# Shaping a nanobody interface against a KilA-N domain-containing protein

A surface that mixes exposed carboxylates with nonpolar side chains poses a chemical problem: a binder must cover the hydrophobic groups without stripping water from charges it cannot pair. This largely helical site on a KilA-N domain-containing protein from Halodesulfovibrio sp. presented that problem to a nanobody. All structures and binding effects described here were computed rather than measured.

Target sequence, possibly a single domain of the protein: MKRQVELTFNGITALIESDDEGFFNLKDIWKSFKLPDSKRPQNWRDEMRRVLENDAKLRHYGKGRNSKLLADEDAVYAYAGWVQPEFAF

Starting nanobody: DVQLVESGGGLVQPGGSLRLSCAASESVFRSGFMAWYRQGPGEQRELVAVISSSGSTGYADSVKGRFTISRDNAKNMVYLLMSNLRPEDTAVYYCNRIYIPPWGQGTQVTVSS

Predicted structure:
Amino acid sequence: MKRQVELTFNGITALIESDDEGFFNLKDIWKSFKLPDSKRPQNWRDEMRRVLENDAKLRHYGKGRNSKLLADEDAVYAYAGWVQPEFAF
Amino acid sequence: DVQLVESGGGLVQPGGSLRLSCAASESVFRSGFMAWYRQGPGEQRELVAVISSSGSTGYADSVKGRFTISRDNAKNMVYLLMSNLRPEDTAVYYCNRIYIPPWGQGTQVTVSS
Repeated sequence: MKRQVELTFNGITALIESDDEGFFNLKDIWKSFKLPDSKRPQNWRDEMRRVLENDAKLRHYGKGRNSKLLADEDAVYAYAGWVQPEFAF
Repeated sequence: DVQLVESGGGLVQPGGSLRLSCAASESVFRSGFMAWYRQGPGEQRELVAVISSSGSTGYADSVKGRFTISRDNAKNMVYLLMSNLRPEDTAVYYCNRIYIPPWGQGTQVTVSS
């Protein structure tokens, strides 16, 4: 079932759609908002990321340039919070 | 429908202990992860600890070995046991699910001699 989330970075707001299974590709979000290299999803390595991955809310597929980091809605918001804490509130 | 009530803060000397409590509505508690965050003066809110619905836990490096997060699913409660407290732990502590408003008022923890 497709899902939608609304994200805002640096004053730019966009409505982002999931795949048919309700997962969002974090690399696509990073690219769409032109976020800095330091905020690439692969650089997100804190305990929140680890626990989300253990609960299958965040899933990594493939290697290198073809890899995907797929996130459900909760994991998208967690990524956004890691990228820009003031985005959180 | 989202209710978050933090309690248990206070003034404590360095090396002391406190136990924070978080009462959450059932809808918040069941939806996923619960976490503790803290915000010191002039600082951004930072993740302190996280616990999943399955009981997996994670901690910020600054509190590993000193803080313990736990949950009581029957009571919709989340706890943060803080031991060996340091002045840099001084902050307002908030509980919430991973990253979704609203926030509670928080509970103040002050570590000072």

Residues were numbered sequentially along each chain, not by an antibody scheme. Each variant was built on the running best and compared with it.

## The CDR2 edge

S52Y/G58P was predicted to bind worse than the starting design and was discarded. Binder S52 had hydrogen-bonded to target D55, while binder G58 grazed target E47, R50 and V51. The variant could not be placed reliably, so crowding by tyrosine and backbone strain from proline remained conjectures.

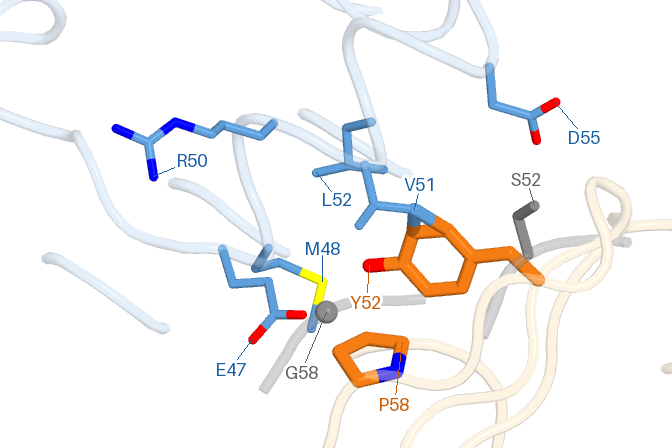
S52Y/G58P near target E47, V51 and D55, with old side chains in gray, new ones in orange and target residues in blue. Throughout, dashed lines are the polar contacts of just the one model drawn; the description keeps to bonds found in a majority of the models.

## CDR1, CDR3 and the central helical face

F33L/I100R came out ahead in the prediction and became the running best. In CDR1, leucine covered target V51, L52 and K57, as phenylalanine had. In CDR3, arginine preserved the packing against target Y77 and added a salt bridge to target D74; binder S56 also gained a hydrogen bond to target N54. Arginine's long stem and charged tip plausibly suited an aromatic ring beside an acid, although neither change was tested alone.

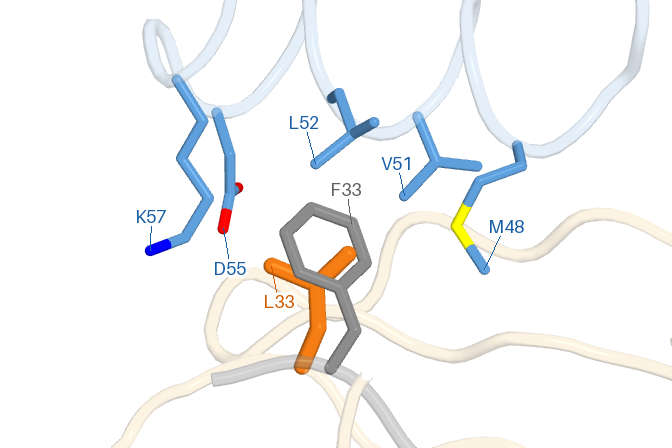
F33L beside target V51, L52 and K57.

G32H left predicted affinity about the same and was not retained. Glycine had made no lasting contact, whereas histidine hydrogen-bonded to target D74, and binder R100 gained a salt bridge to target E73. The cost of desolvating these groups may have offset their pairing.

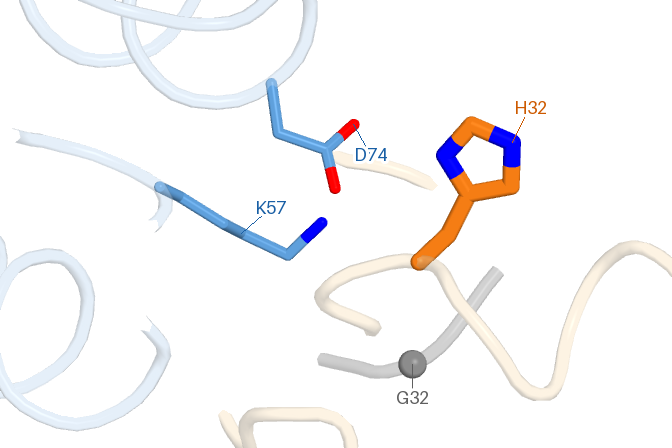
G32H near target K57 and D74.

V50F was predicted to boost binding and was carried forward. The CDR2 valine had rested on target M48 and V51, and the larger ring extended that coverage to target E47. Binder S31 gained a backbone hydrogen bond to target K57, and binder R100 paired with target E73, while binder L47 and T57 lost contacts. As a lone change, this suggested that the helical face rewarded a broader nonpolar side chain.

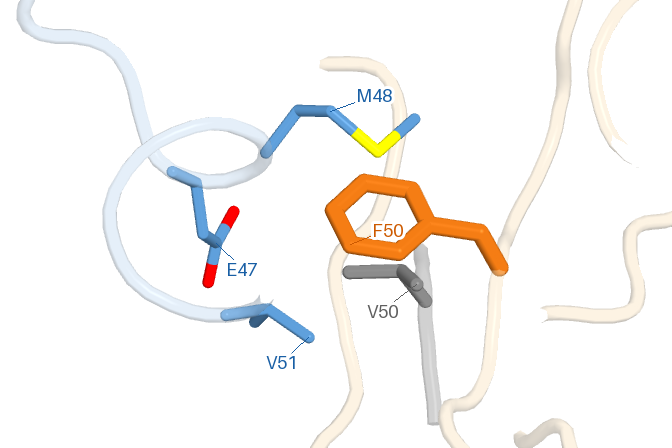
V50F beside target E47, M48 and V51.

With S31A/R100A, predicted affinity was lower, and the running best stood. Binder position 31 lost its backbone hydrogen bond to target K57. Alanine at binder position 100 gave up both the salt bridges to target E73 and D74 and the packing on Y77, probably the costlier loss.

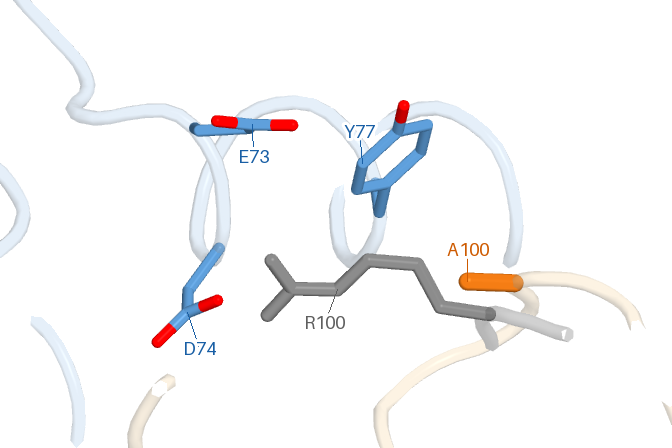
R100A near target E73, D74 and Y77.

S53R made little difference to predicted binding and was set aside. Serine and arginine alike only brushed target D55, so the added positive charge found no steady partner despite the nearby acid.

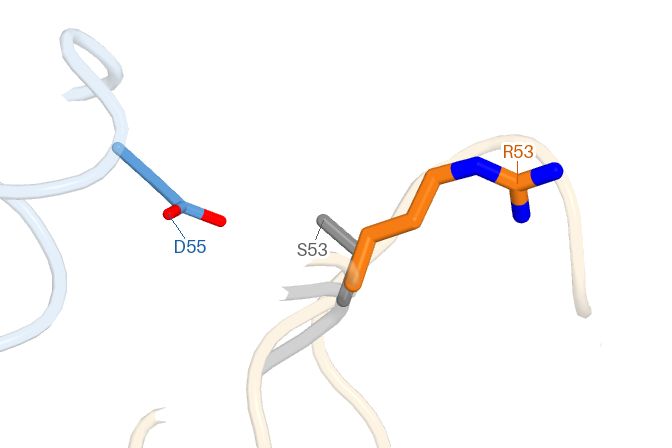
S53R near target D55.

S31G/G32H was predicted to bind far better and became the running best. Binder G31 kept the backbone hydrogen bond to target K57, while binder H32 lay against target D74 and hydrogen-bonded to it. Binder S53 also gained backbone and side-chain hydrogen bonds to target D55. Because G32H alone had been neutral earlier, glycine's flexibility may have helped seat the histidine, though an independent effect of S31G or a dependence on F50 was also possible.

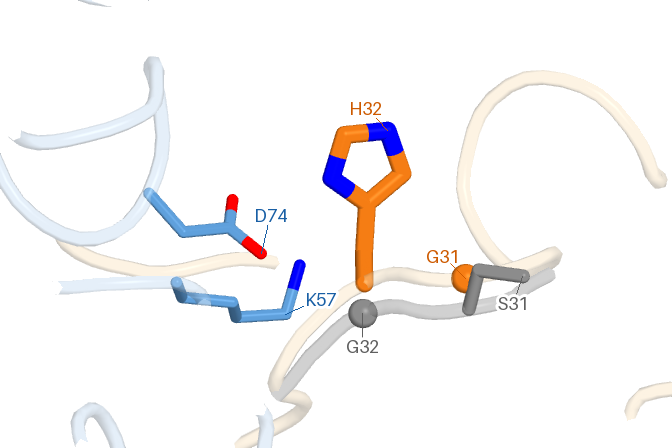
S31G/G32H beside target K57 and D74.

H32N/F50V came out far behind in the prediction and was dropped. The shorter asparagine scarcely reached target D74, and valine relinquished target E47. CDR1 also lost backbone hydrogen bonds to target K57 and D74. Restored contacts at binder L47 and T57 apparently could not compensate for disturbing both loops.

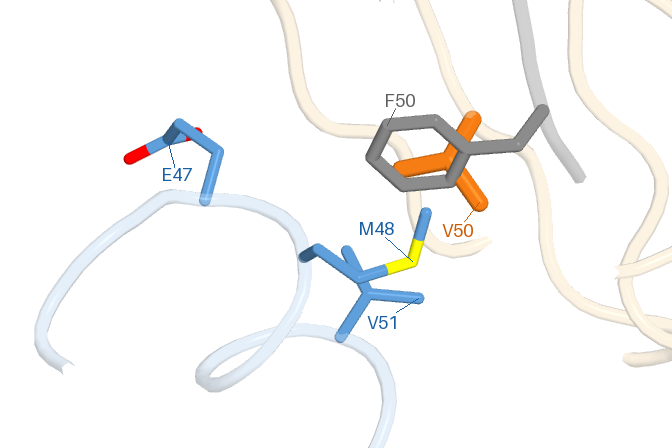
F50V beside target E47, M48 and V51.

## CDR2 and CDR3 along the target helices

L33P/F50G/S52K/S53P was predicted to diminish binding greatly and was not kept. The replaced residues had covered target E47, M48 and V51 and hydrogen-bonded to target D55 and D74. No dependable bound structure emerged. Glycine offers no side chain for packing and proline no backbone NH, but the contribution of each change was unresolved.

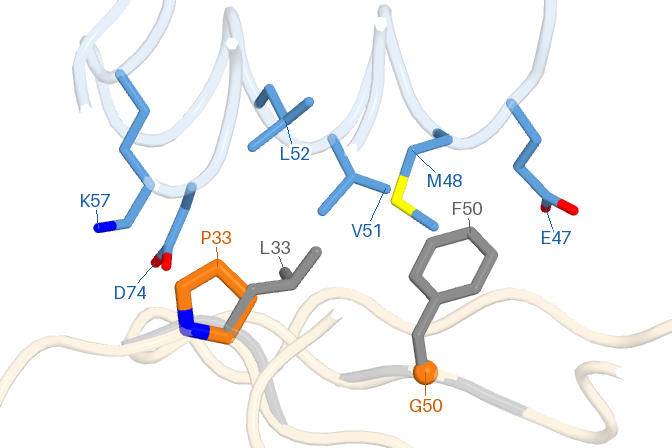
L33P/F50G, with the variant laid onto the earlier design's pose, near target M48, V51 and D74.

Y59R was roughly level with the running best in the prediction and did not replace it. Like tyrosine, arginine made only glancing contact with target E47 and formed no salt bridge.

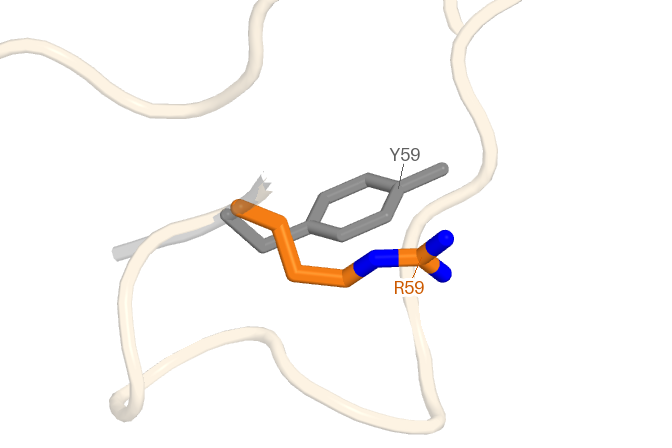
Y59R, with no target residue close enough to be drawn.

Predicted affinity was much lower for Y99F/R100Y, which was discarded. Binder F99 retained tyrosine's contacts with target Y77, A78, G81 and A88. Binder Y100, however, lost the salt bridge to target D74 and only skimmed Y77, and binder I98 slipped off target Y77 and A78. Losing arginine seemed the likelier cause, even though binder R97 now paired with target E73 and D74.

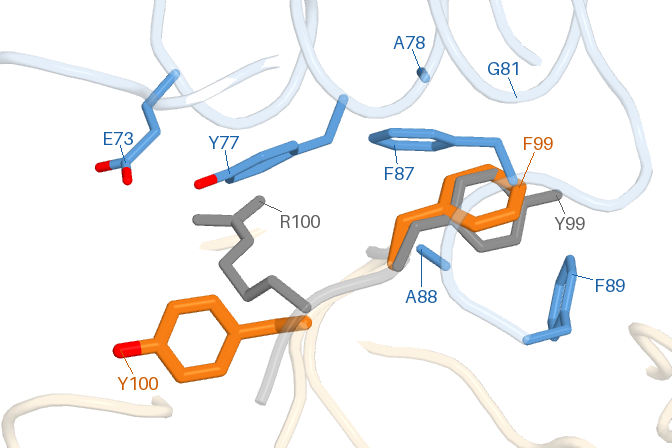
Y99F/R100Y near target E73, Y77, A78, G81 and A88.

L33S/S54N was predicted to bind about as well as the running best, which stayed in place. Binder S33 kept the backbone hydrogen bond to target D74 but no longer covered target M48, which binder L47 took up. The new asparagine hydrogen-bonded to target N54 and, through its backbone, to target D55. These and new polar contacts with target E47 may have balanced the lost packing.

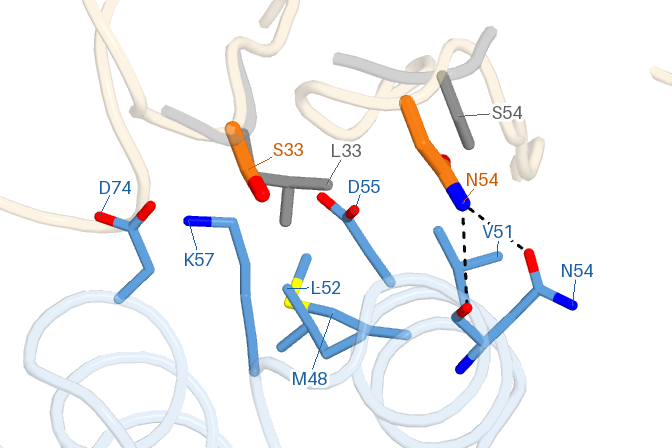
L33S/S54N near target M48, N54, D55 and D74.

L33N/T57I/Y59F/I98L fell far behind in the prediction and was rejected. Binder L33 and I98 had both touched target M48, with I98 also covering target Y77 and A78, whereas binder T57 and Y59 were peripheral. Disturbed nonpolar packing was plausible, but the modelled complex was too uncertain to show it.

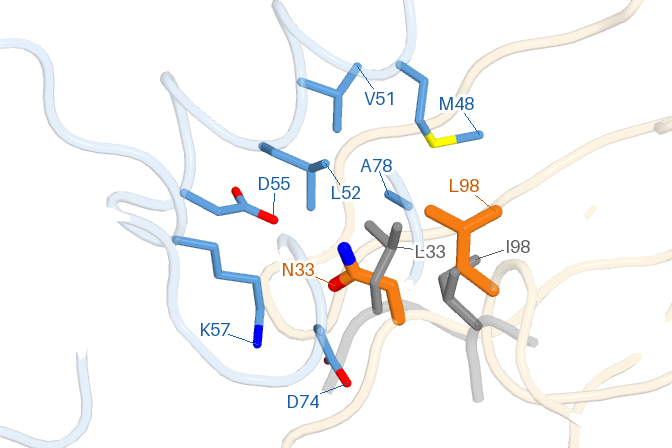
L33N/I98L near target M48, L52, D74 and A78.

S52Q/R100K was predicted to bind much worse and was not carried forward. Glutamine exchanged serine's hydrogen bond to target D55 for one to the backbone of target V51, and binder S53 lost its own bonds to D55. Lysine still lay on target Y77 but did not pair with D74. Positive charge alone thus seemed unable to reproduce the reach and geometry of arginine, although either change could have driven the decline.

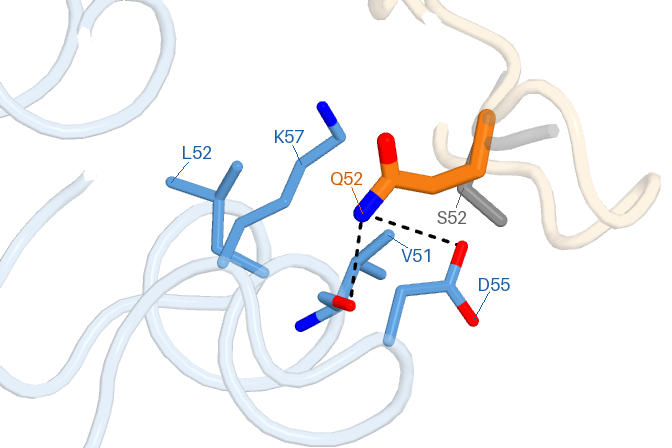
S52Q beside target V51, D55 and K57.

For G31Y/S56K, predicted affinity was lower, leaving the running best unchanged. Binder Y31 kept the backbone hydrogen bond to target K57, and binder K56 touched target N54 as well as V51. Binder I98 shifted from target Y77 to D74. These contacts did not readily explain the loss.

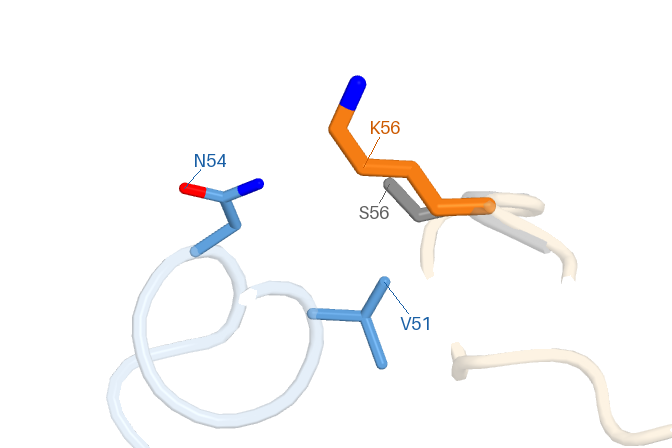
S56K beside target V51 and N54.

S52T/S53K/Y59P/R100Y was predicted to diminish binding sharply and was dropped. Binder T52 and K53 pressed against target D55 without the serines' hydrogen bonds, and binder P59 had no persistent contact. Binder Y100 touched target Y77 but lost D74. Covering a carboxylate while removing its partners was probably costly, and new salt bridges from binder R97 again brought no rescue.

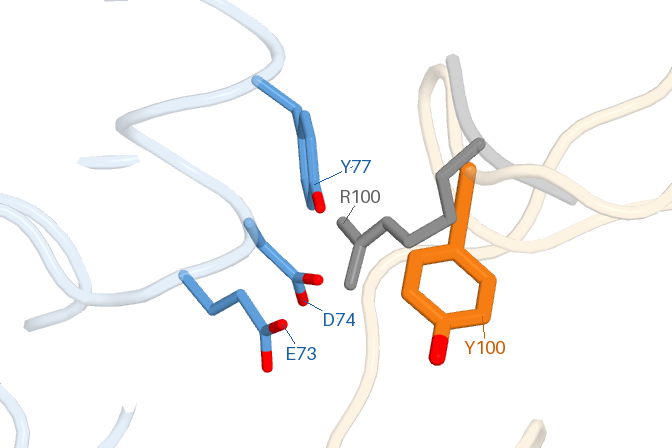
R100Y near target E73, D74 and Y77.

H32G/Y59R/Y99W/R100S came out far behind in the prediction and was set aside. Binder G32 and S100 surrendered the hydrogen bond and salt bridge to target D74, while binder R59 remained marginal. Tryptophan reached target F89 but left A78 and A88. The result fitted a need to engage target D74 from both CDR1 and CDR3, without excluding a penalty for the bulkier ring.

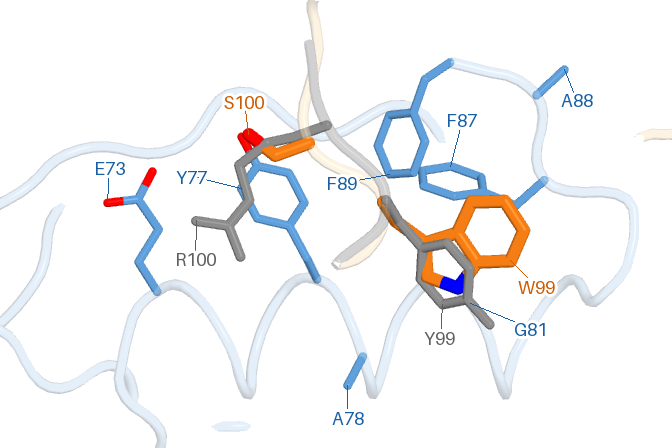
Y99W/R100S near target Y77, A78, G81 and F89.

Predicted affinity was higher with S56D/Y59F/I98P/Y99F, which became the running best. Binder D56 stayed against target V51, and binder F59 made a backbone hydrogen bond to target E47. Proline kept target A78 and traded M48 and Y77 for D74, while binder F99 kept target A78 and G81 and moved from Y77 and A88 to M48 and F89. Binder L47 regained target M48, although binder S52 lost its hydrogen bond to target D55. Proline may have stiffened CDR3 in a shape that suited the neighboring ring, but no change could be credited alone.

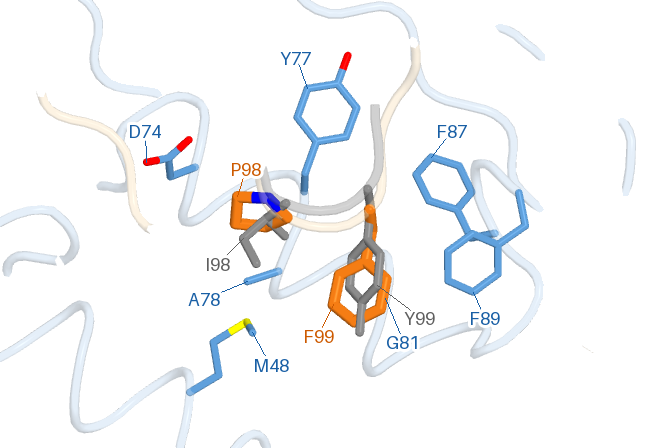
I98P/Y99F near target M48, D74, A78, G81 and F89.

S52E left predicted binding essentially unchanged and was not adopted. Where serine now hardly met the target, glutamate lay against target V51, D55 and K57 and formed a salt bridge with the lysine. It also approached the like charges of target D55 and D74, and binder S54 lost its hydrogen bond to D55, so gains and penalties may have cancelled.

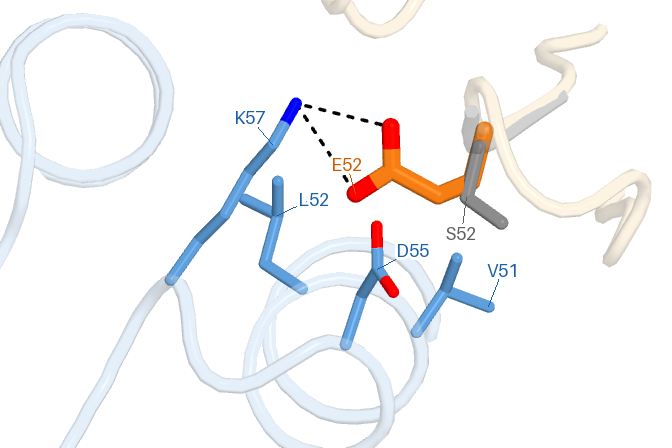
S52E beside target V51, D55 and K57.

## The assembled interface

The best design overall carried S31G/G32H/F33L/V50F/S56D/Y59F/I98P/Y99F/I100R. It was predicted to bind far better than the starting nanobody, and its interface was modelled with confidence.

Final sequence: DVQLVESGGGLVQPGGSLRLSCAASESVFRGHLMAWYRQGPGEQRELVAFISSSGDTGFADSVKGRFTISRDNAKNMVYLLMSNLRPEDTAVYYCNRPFRPPWGQGTQVTVSS

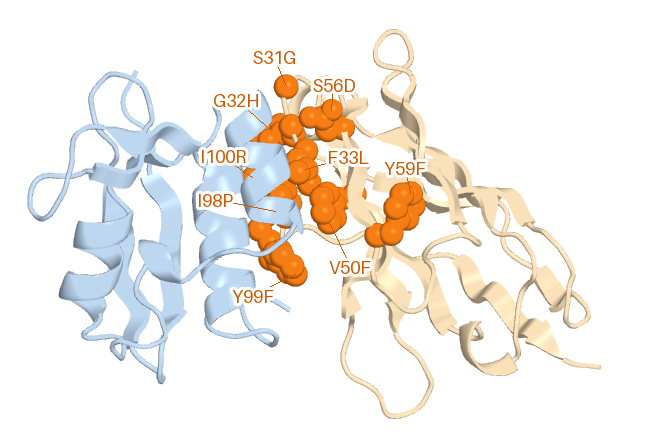
The final complex, with the target in pale blue, the binder in pale orange and side chains that differ from the start as orange spheres.

The predictions favored a binder that combined nonpolar coverage with well-placed partners for the target's acids. Phenylalanine at binder position 50 covered target E47, M48 and V51. Binder P98 and F99 together spanned target M48, D74, A78, G81 and F89, with framework Y37, R45 and W103 also meeting target F89. For the acids, the preferred binder residues were arginine at 100, facing target E73 and D74; histidine at 32 beside glycine at 31, facing target D74; and small hydrogen-bonding residues at 53 and 54, facing target D55.

Every variant that replaced binder R100, H32 or F50 was predicted to bind worse, though always alongside other changes. The predictions therefore argued against shrinking those side chains, substituting lysine or tyrosine for the arginine, or crowding target D55 at the expense of its hydrogen bonds. Extra charge brought no predicted benefit where it found no partner, as at binder positions 53 and 59, or sat near like charges, as at 52.